The target is a bacterial glycosyl-4,4'-diaponeurosporenoate acyltransferase, or possibly one domain of it: MFSPESLVKWYFTPKPFEKDGKVYEQLGIKHLEKLVVMIGTHFNSTHYFLKDFSISSLTHYEMNTRFFESTHLKGFGALVVAAVIVSPLTREGAAIAIAGAGMNLALVALQRYNRSRIYSIYDRKGLDH

The starting binder is a 119-residue nanobody: QVKLQESGGGLVQPGESLTLSCAVSVRDFSFYLLGWYRQAPGKQREMVASISRSGSTNYLDSVKGRFTVSRDNTKNTVKLQMNSLKPEDTAIYYCNALRFEPADDYDYWGQGTQVTVSS

Co-folded model of the target and the binder:
Amino acid sequence: MFSPESLVKWYFTPKPFEKDGKVYEQLGIKHLEKLVVMIGTHFNSTHYFLKDFSISSLTHYEMNTRFFESTHLKGFGALVVAAVIVSPLTREGAAIAIAGAGMNLALVALQRYNRSRIYSIYDRKGLDH
Amino acid sequence: QVKLQESGGGLVQPGESLTLSCAVSVRDFSFYLLGWYRQAPGKQREMVASISRSGSTNYLDSVKGRFTVSRDNTKNTVKLQMNSLKPEDTAIYYCNALRFEPADDYDYWGQGTQVTVSS
Repeated sequence: MFSPESLVKWYFTPKPFEKDGKVYEQLGIKHLEKLVVMIGTHFNSTHYFLKDFSISSLTHYEMNTRFFESTHLKGFGALVVAAVIVSPLTREGAAIAIAGAGMNLALVALQRYNRSRIYSIYDRKGLDH
Repeated sequence: QVKLQESGGGLVQPGESLTLSCAVSVRDFSFYLLGWYRQAPGKQREMVASISRSGSTNYLDSVKGRFTVSRDNTKNTVKLQMNSLKPEDTAIYYCNALRFEPADDYDYWGQGTQVTVSS
């Protein structure tokens, strides 16, 4: 339970409240996903698409969501620090950093939403997860 | 409104054949993963056969070589040819159509058709 590997597995495994991603849909995450996919398609990115329902495709998709979540967590943390540093110097700069931190947090939620949907497919196929 | 309608079930003797058919009223039928599932009384529903958008198939081990899944993208149908039927194949057979999109899951099930192989 307390190994680094088990802690990482616990963090990235969808929690019961995230089942099927419904909590995120109630918060409007589908609008963000459509925007992100439109932007990504413009740059020929395909990482938001599932190729097929094979184990390798599902695993690859899941691992991509972990990578992107981690990247946006780092962006969130960096922008919070920047907002703290900049706030005595300029309120407009701090506000921009806070808005950027908020966007990174929304993108973390987006990755958790997509991972919750993949876990629904694992359940459908009777796979251990 | 989406509807999946299974047909072709019935009562047969061991060793006989049946063809199940499913009419799927969806837009963009060619984008769906199509599958057949079955559920016997007191058992969990299990995947029997699936056929992907590209035509790639998967089968439950116990039906490999006896069952063949196929799709017709012009008629929006998926079929399951069941040969050499055994009493163990007795179940309600369900048609499934699944499409995974970035913001949407389209996951549709039929009402099922009974297949009974006499013992």

The site spans target helices bearing K30, E33, K34, V37, Y61 and the stretch around R117 to R124, along with a loop that includes F49, L50 and F53. The binder meets it mainly through CDR3. Residues are numbered sequentially along each chain, not by an antibody scheme. All structures and outcomes here are computed, and none has been checked by experiment. Each mutant is made from, and compared with, the current lead, which at first is the starting binder.

Binder L33, in CDR1, rests against target F53. Were the binder to carry L33→Y, how would it fare? Likely worse than the current lead. The model cannot place this mutant reliably, perhaps because tyrosine is too bulky for the space beside F53.

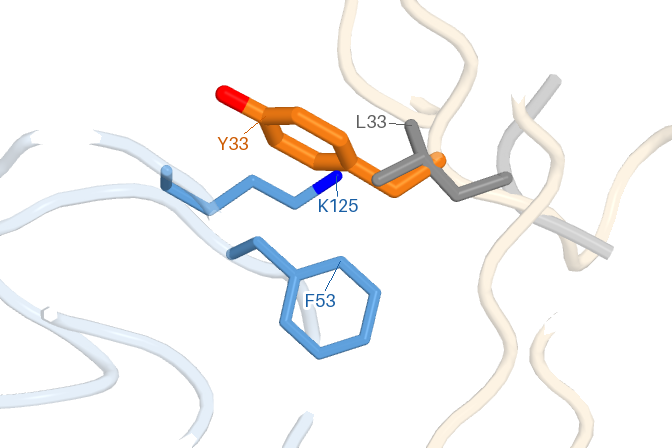
L33→Y near target F53 and K125, with the old side chain in gray, the new one in orange and target residues in blue. Dashes in these pictures mark polar contacts in a single prediction; the text counts only contacts that most of the models share.

In CDR3, binder D105 and D107 form salt bridges with target R117 and R124, respectively. Does D105→W together with D107→L compromise predicted binding? Yes, severely. No dependable complex emerges. Neither hydrophobic replacement can pair with an arginine, a plausible cause, though their effects cannot be separated.

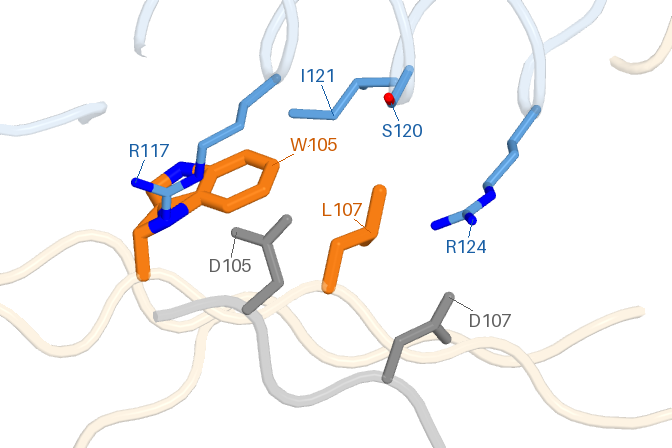
D105→W and D107→L with target R117, S120, I121 and R124.

Binder P102, in CDR3, touches target E33, V37 and F49, and its backbone hydrogen-bonds to R117. Does P102→W weaken the modelled interaction? Yes, it does, and the binder's position becomes uncertain. Tryptophan probably crowds a spot suited to proline's compact ring, and it also removes proline's restraint on the backbone.

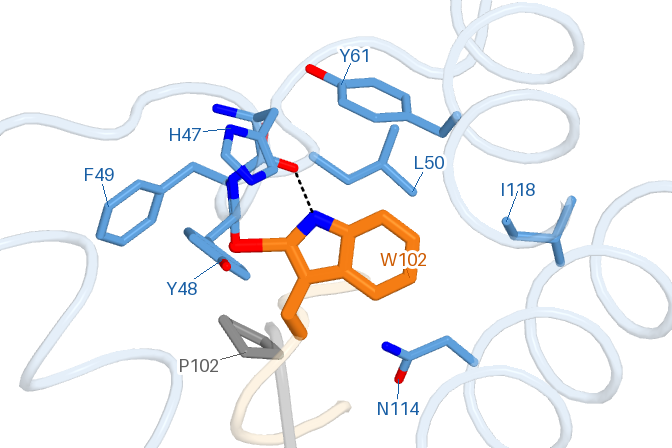
P102→W among target Y48, F49, L50, Y61 and I118.

How would the binder fare with P102→Y, at that same contact with target E33, V37 and F49? Likely far worse than the current lead. Again no convincing arrangement is found. Both aromatics may disturb the CDR3 turn, but the contacts do not explain why the smaller one costs more.

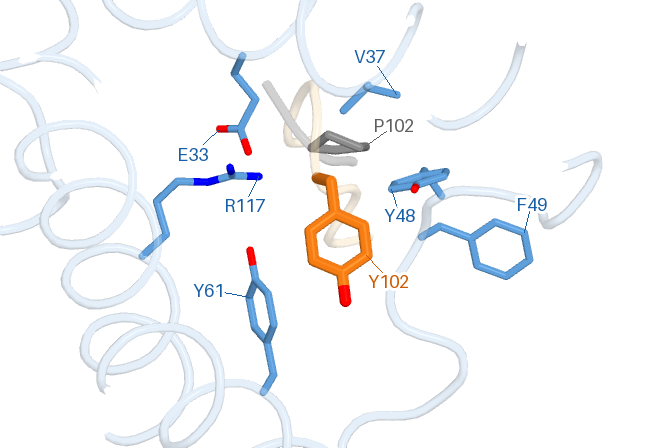
P102→Y with target E33, V37, F49 and R117.

Binder L33 lies against target F53, while binder D107 pairs with target R124. Is L33→F combined with D107→W expected to compromise binding? Yes, badly. The model settles on no clear complex. Crowding at position 33, the lost charge at 107 or both could be responsible.

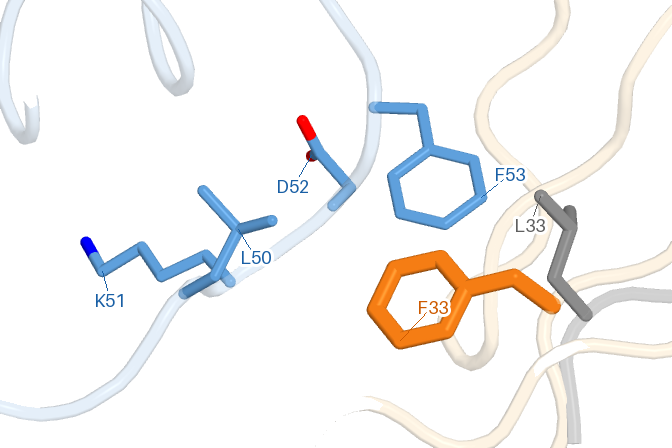
L33→F beside target L50, K51, D52 and F53.

Binder D105 makes its salt bridge with target R117. Does D105→E weaken the predicted interaction? No, the interaction tightens, and this mutant becomes the current lead. E105 pairs with target R124 instead. Elsewhere, binder S52 gains a hydrogen bond to target D52, and binder L98 reaches target K125. Glutamate keeps the charge and adds a methylene, so its longer reach may let the binder sit more comfortably along the helix.

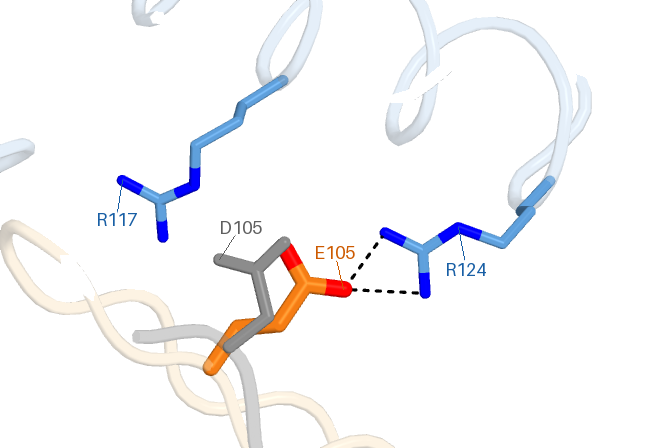
D105→E with target R117 and R124.

Binder F100, in CDR3, nestles among target L50, F53, R117, I118 and I121, and binder L33 also touches F53. Were the binder to carry L33→F and F100→V, how would it fare? Likely much worse than the current lead. Its placement is unresolved. Valine would probably leave the largely hydrophobic pocket underfilled, although the added bulk at position 33 may contribute.

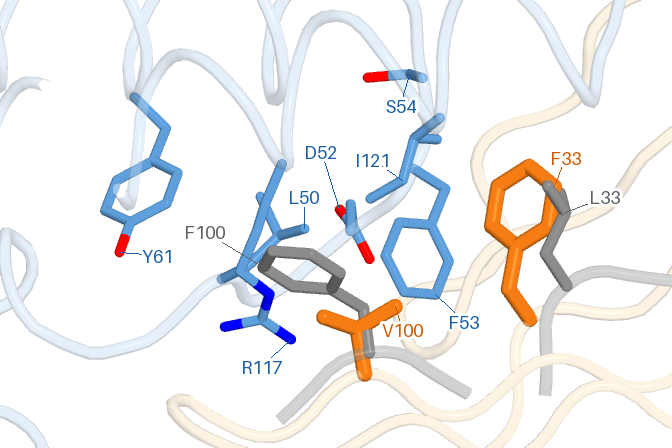
F100→V and L33→F with target L50, F53, Y61, R117 and I121.

Binder F100 occupies that pocket, while binder A103, also in CDR3, touches target K30, E33 and K34 and makes a backbone hydrogen bond to K30. Does F100→R with A103→G compromise predicted binding? Yes, greatly. No trustworthy structure results. Arginine would bring a positive charge among hydrophobic residues and next to target R117, and glycine gives up a methyl group; either could matter.

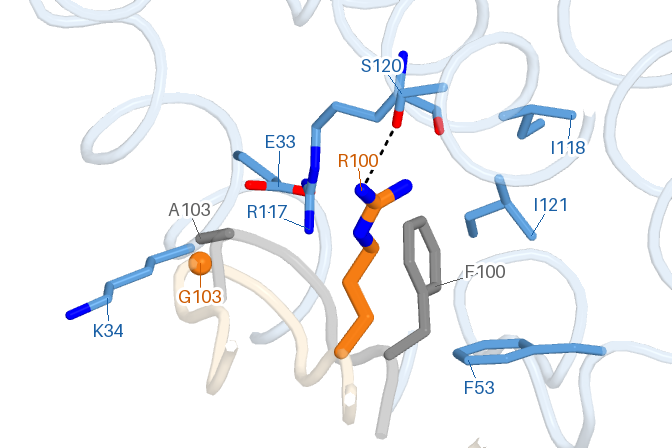
F100→R and A103→G with target E33, K34, F53, R117 and I121.

Binder E105 now forms a salt bridge with target R124. Does E105→S weaken the modelled interaction? Yes, sharply. The model no longer docks the binder with any certainty. Serine is polar but short and neutral, which suggests that polarity alone cannot replace an acid here.

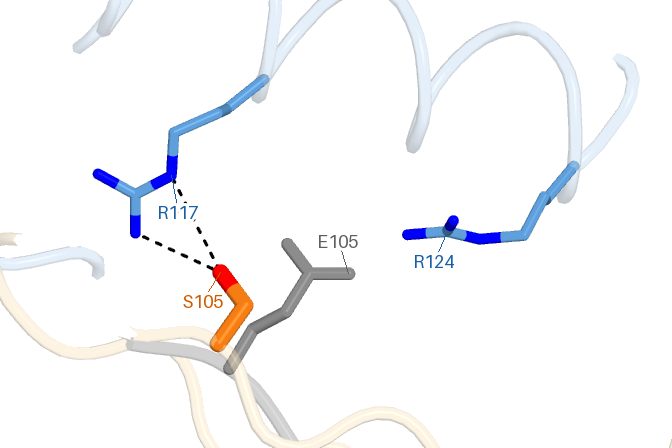
E105→S near target R117 and R124.

In the current lead, binder D107 forms salt bridges with target R124 and K125. How would D107→G fare? Likely far worse. No well-defined complex is predicted. Glycine removes the carboxylate facing this basic patch and may also loosen the loop.

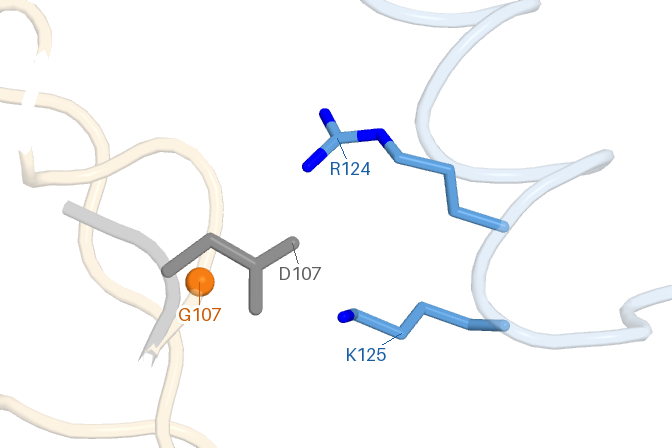
D107→G with target R124 and K125, the mutant laid onto the earlier design's pose.

Binder S56, in CDR2, only grazes target D52 and S54, and binder P102 sits against target E33, V37 and F49. Is S56→N with P102→G expected to compromise binding? Yes, heavily. The binding geometry is left in doubt. Losing proline's ring and rigidity would fit the earlier results at 102, but S56→N is not tested alone and may share the blame.

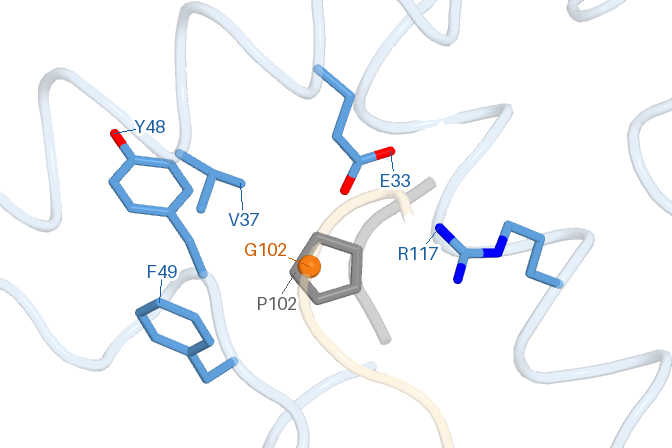
P102→G with target E33, V37, Y48, F49 and R117.

Binder A103 contacts target K30, E33 and K34, with a backbone hydrogen bond to K30. Does A103→G by itself weaken the predicted interaction? Yes, it weakens it. G103 makes a backbone hydrogen bond to target E33 instead, but alanine's packing is gone, as is the bond between binder S52 and target D52. The methyl group probably helps seat the loop against this helix.

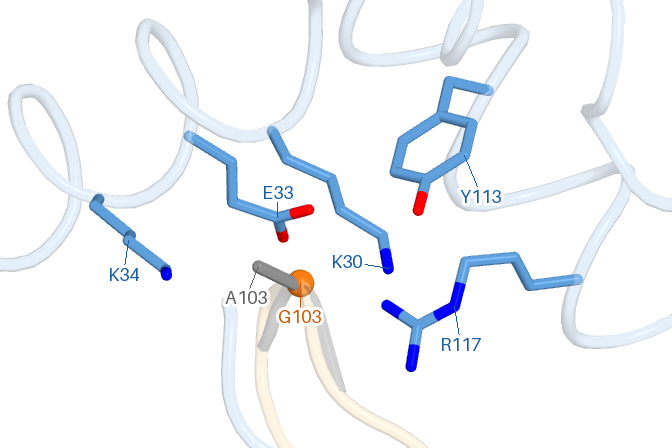
A103→G with target K30, E33, K34, Y113 and R117.

Binder S30, in CDR1, has no lasting contact with the target, while binder L98, in CDR3, touches target F53, I121 and K125. Were the binder to carry S30→D and L98→F, how would it fare? Likely better, and this mutant becomes the current lead. F98 keeps leucine's partners, and D30 makes no steady contact. Binder L33 gains target S54 and I55, and binder S54 gains a backbone hydrogen bond to target D52. Meanwhile binder F100 loses target L50 and I118, and binder A103 loses target E33. The broader ring at 98 may cover its patch more fully, but neither mutation can be credited alone.

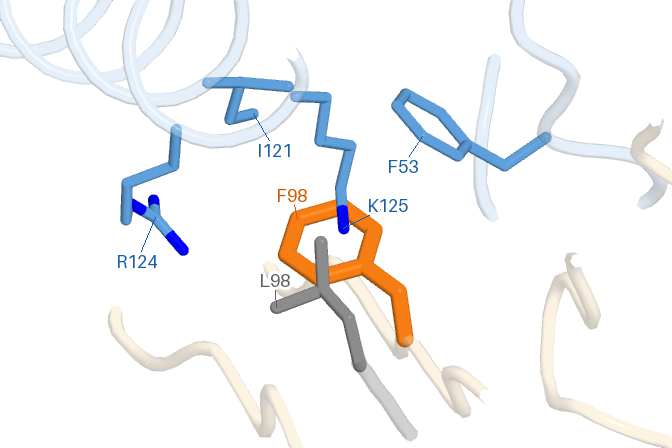
L98→F with target F53, I121, R124 and K125.

Neither binder D28, in CDR1, nor binder Y106, in CDR3, touches the target consistently. Does D28→G with Y106→L compromise predicted binding? No, it is a large improvement, and both mutations are carried into the current lead. The new residues make no steady contact either. Binder L33 shifts from target S54 and I55 to K125 and L127. In the binder's framework, M47 reaches target G126, while Y37 leaves target K125. A change in loop shape may be at work, but the contacts do not reveal the cause or which mutation matters.

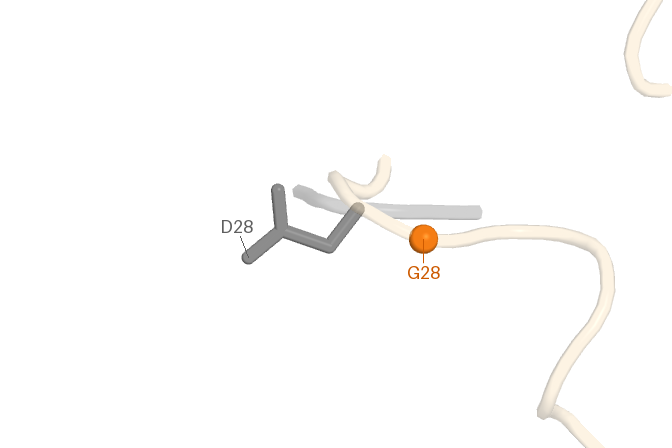
D28→G, with no target residue close enough to be drawn.

Binder S52, in CDR2, hydrogen-bonds to target D52 and touches F53, while binder A103 lies against target K30, E33 and K34. Does S52→R with A103→G weaken the modelled interaction? Yes, by a wide margin. Binder R52 still touches target F53 and hydrogen-bonds to its backbone, and G103 bonds through its backbone to target E33. However, binder positions 52, 53 and 54 all lose their hydrogen bonds to target D52. The long arginine may displace that network, though A103→G was already unfavorable in an earlier lead.

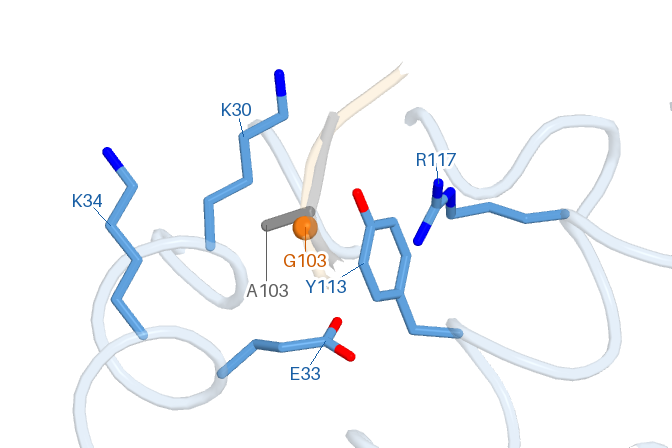
A103→G beside target K30, E33, K34, Y113 and R117.

Binder F100 is now surrounded by target L50, F53, Y61, R117, I118 and I121. How would F100→W fare? Likely worse than the current lead. W100 touches the same residues, and binder E105 even gains a salt bridge with target R117, so the contacts do not explain the drop. The larger ring may simply fit less well.

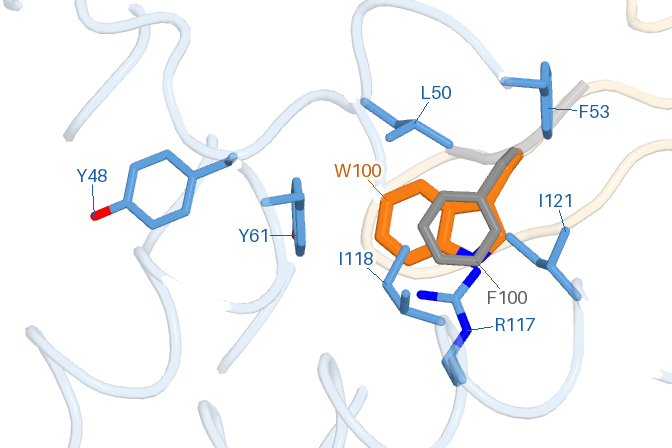
F100→W among target L50, F53, Y61, R117, I118 and I121.

Binder E105 pairs with target R124. Is E105→L expected to compromise binding? Yes, severely. The model finds no secure placement for the mutant. Leucine supplies bulk without charge, which, as with serine, points to the carboxylate as what this position needs.

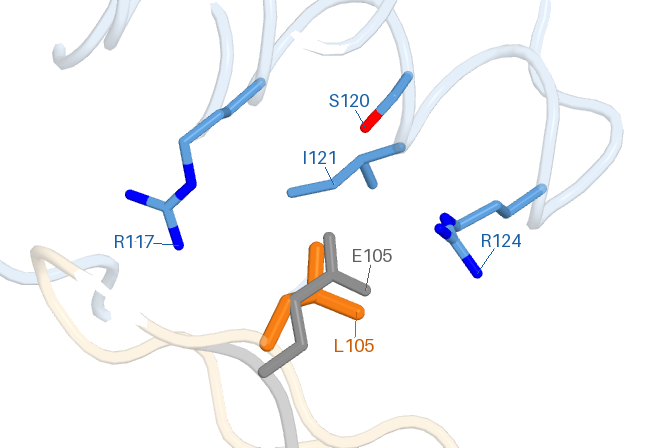
E105→L with target R117, S120, I121 and R124.

The best design overall carries D28→G, S30→D, L98→F, D105→E and Y106→L. Its modelled interface is confident, and it is predicted to bind far better than the starting binder: QVKLQESGGGLVQPGESLTLSCAVSVRGFDFYLLGWYRQAPGKQREMVASISRSGSTNYLDSVKGRFTVSRDNTKNTVKLQMNSLKPEDTAIYYCNAFRFEPADELDYWGQGTQVTVSS

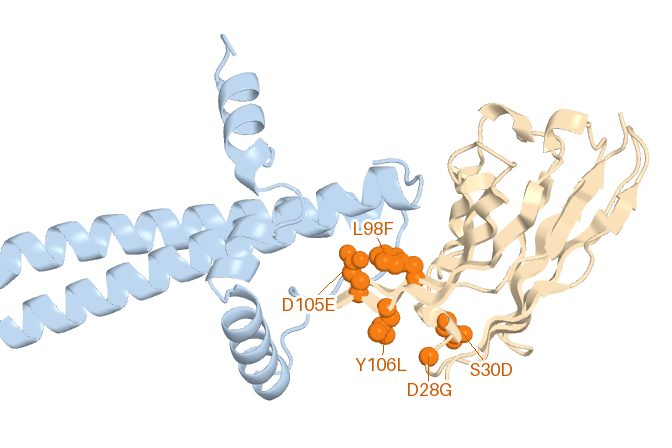
The whole final complex, with the target in pale blue, the binder in pale orange and the side chains that differ from the start as orange spheres.

Against this target, the predictions favor a hydrophobic CDR3 core flanked by acids. Binder F100 fills the pocket formed by target L50, F53, Y61, R117, I118 and I121, with F98 and L33 also covering target F53. Compact P102 and A103 suit the surface around target E33, K34 and V37. Binder positions 105 and 107 need negative charge facing target R124 and K125, with glutamate preferred to aspartate at 105. In CDR2, small polar S52 and S54 hydrogen-bond to target D52. Binder G28 and L106 are favored as a pair despite lacking steady contacts, and D30 is supported only alongside F98.

The predictions argue against neutral residues at binder positions 105 and 107, aromatics at 33 and 102, tryptophan at 100 and glycine at 103. Valine or arginine at 100, glycine at 102, arginine at 52 and asparagine at 56 are also suspect, although each appears only together with another mutation.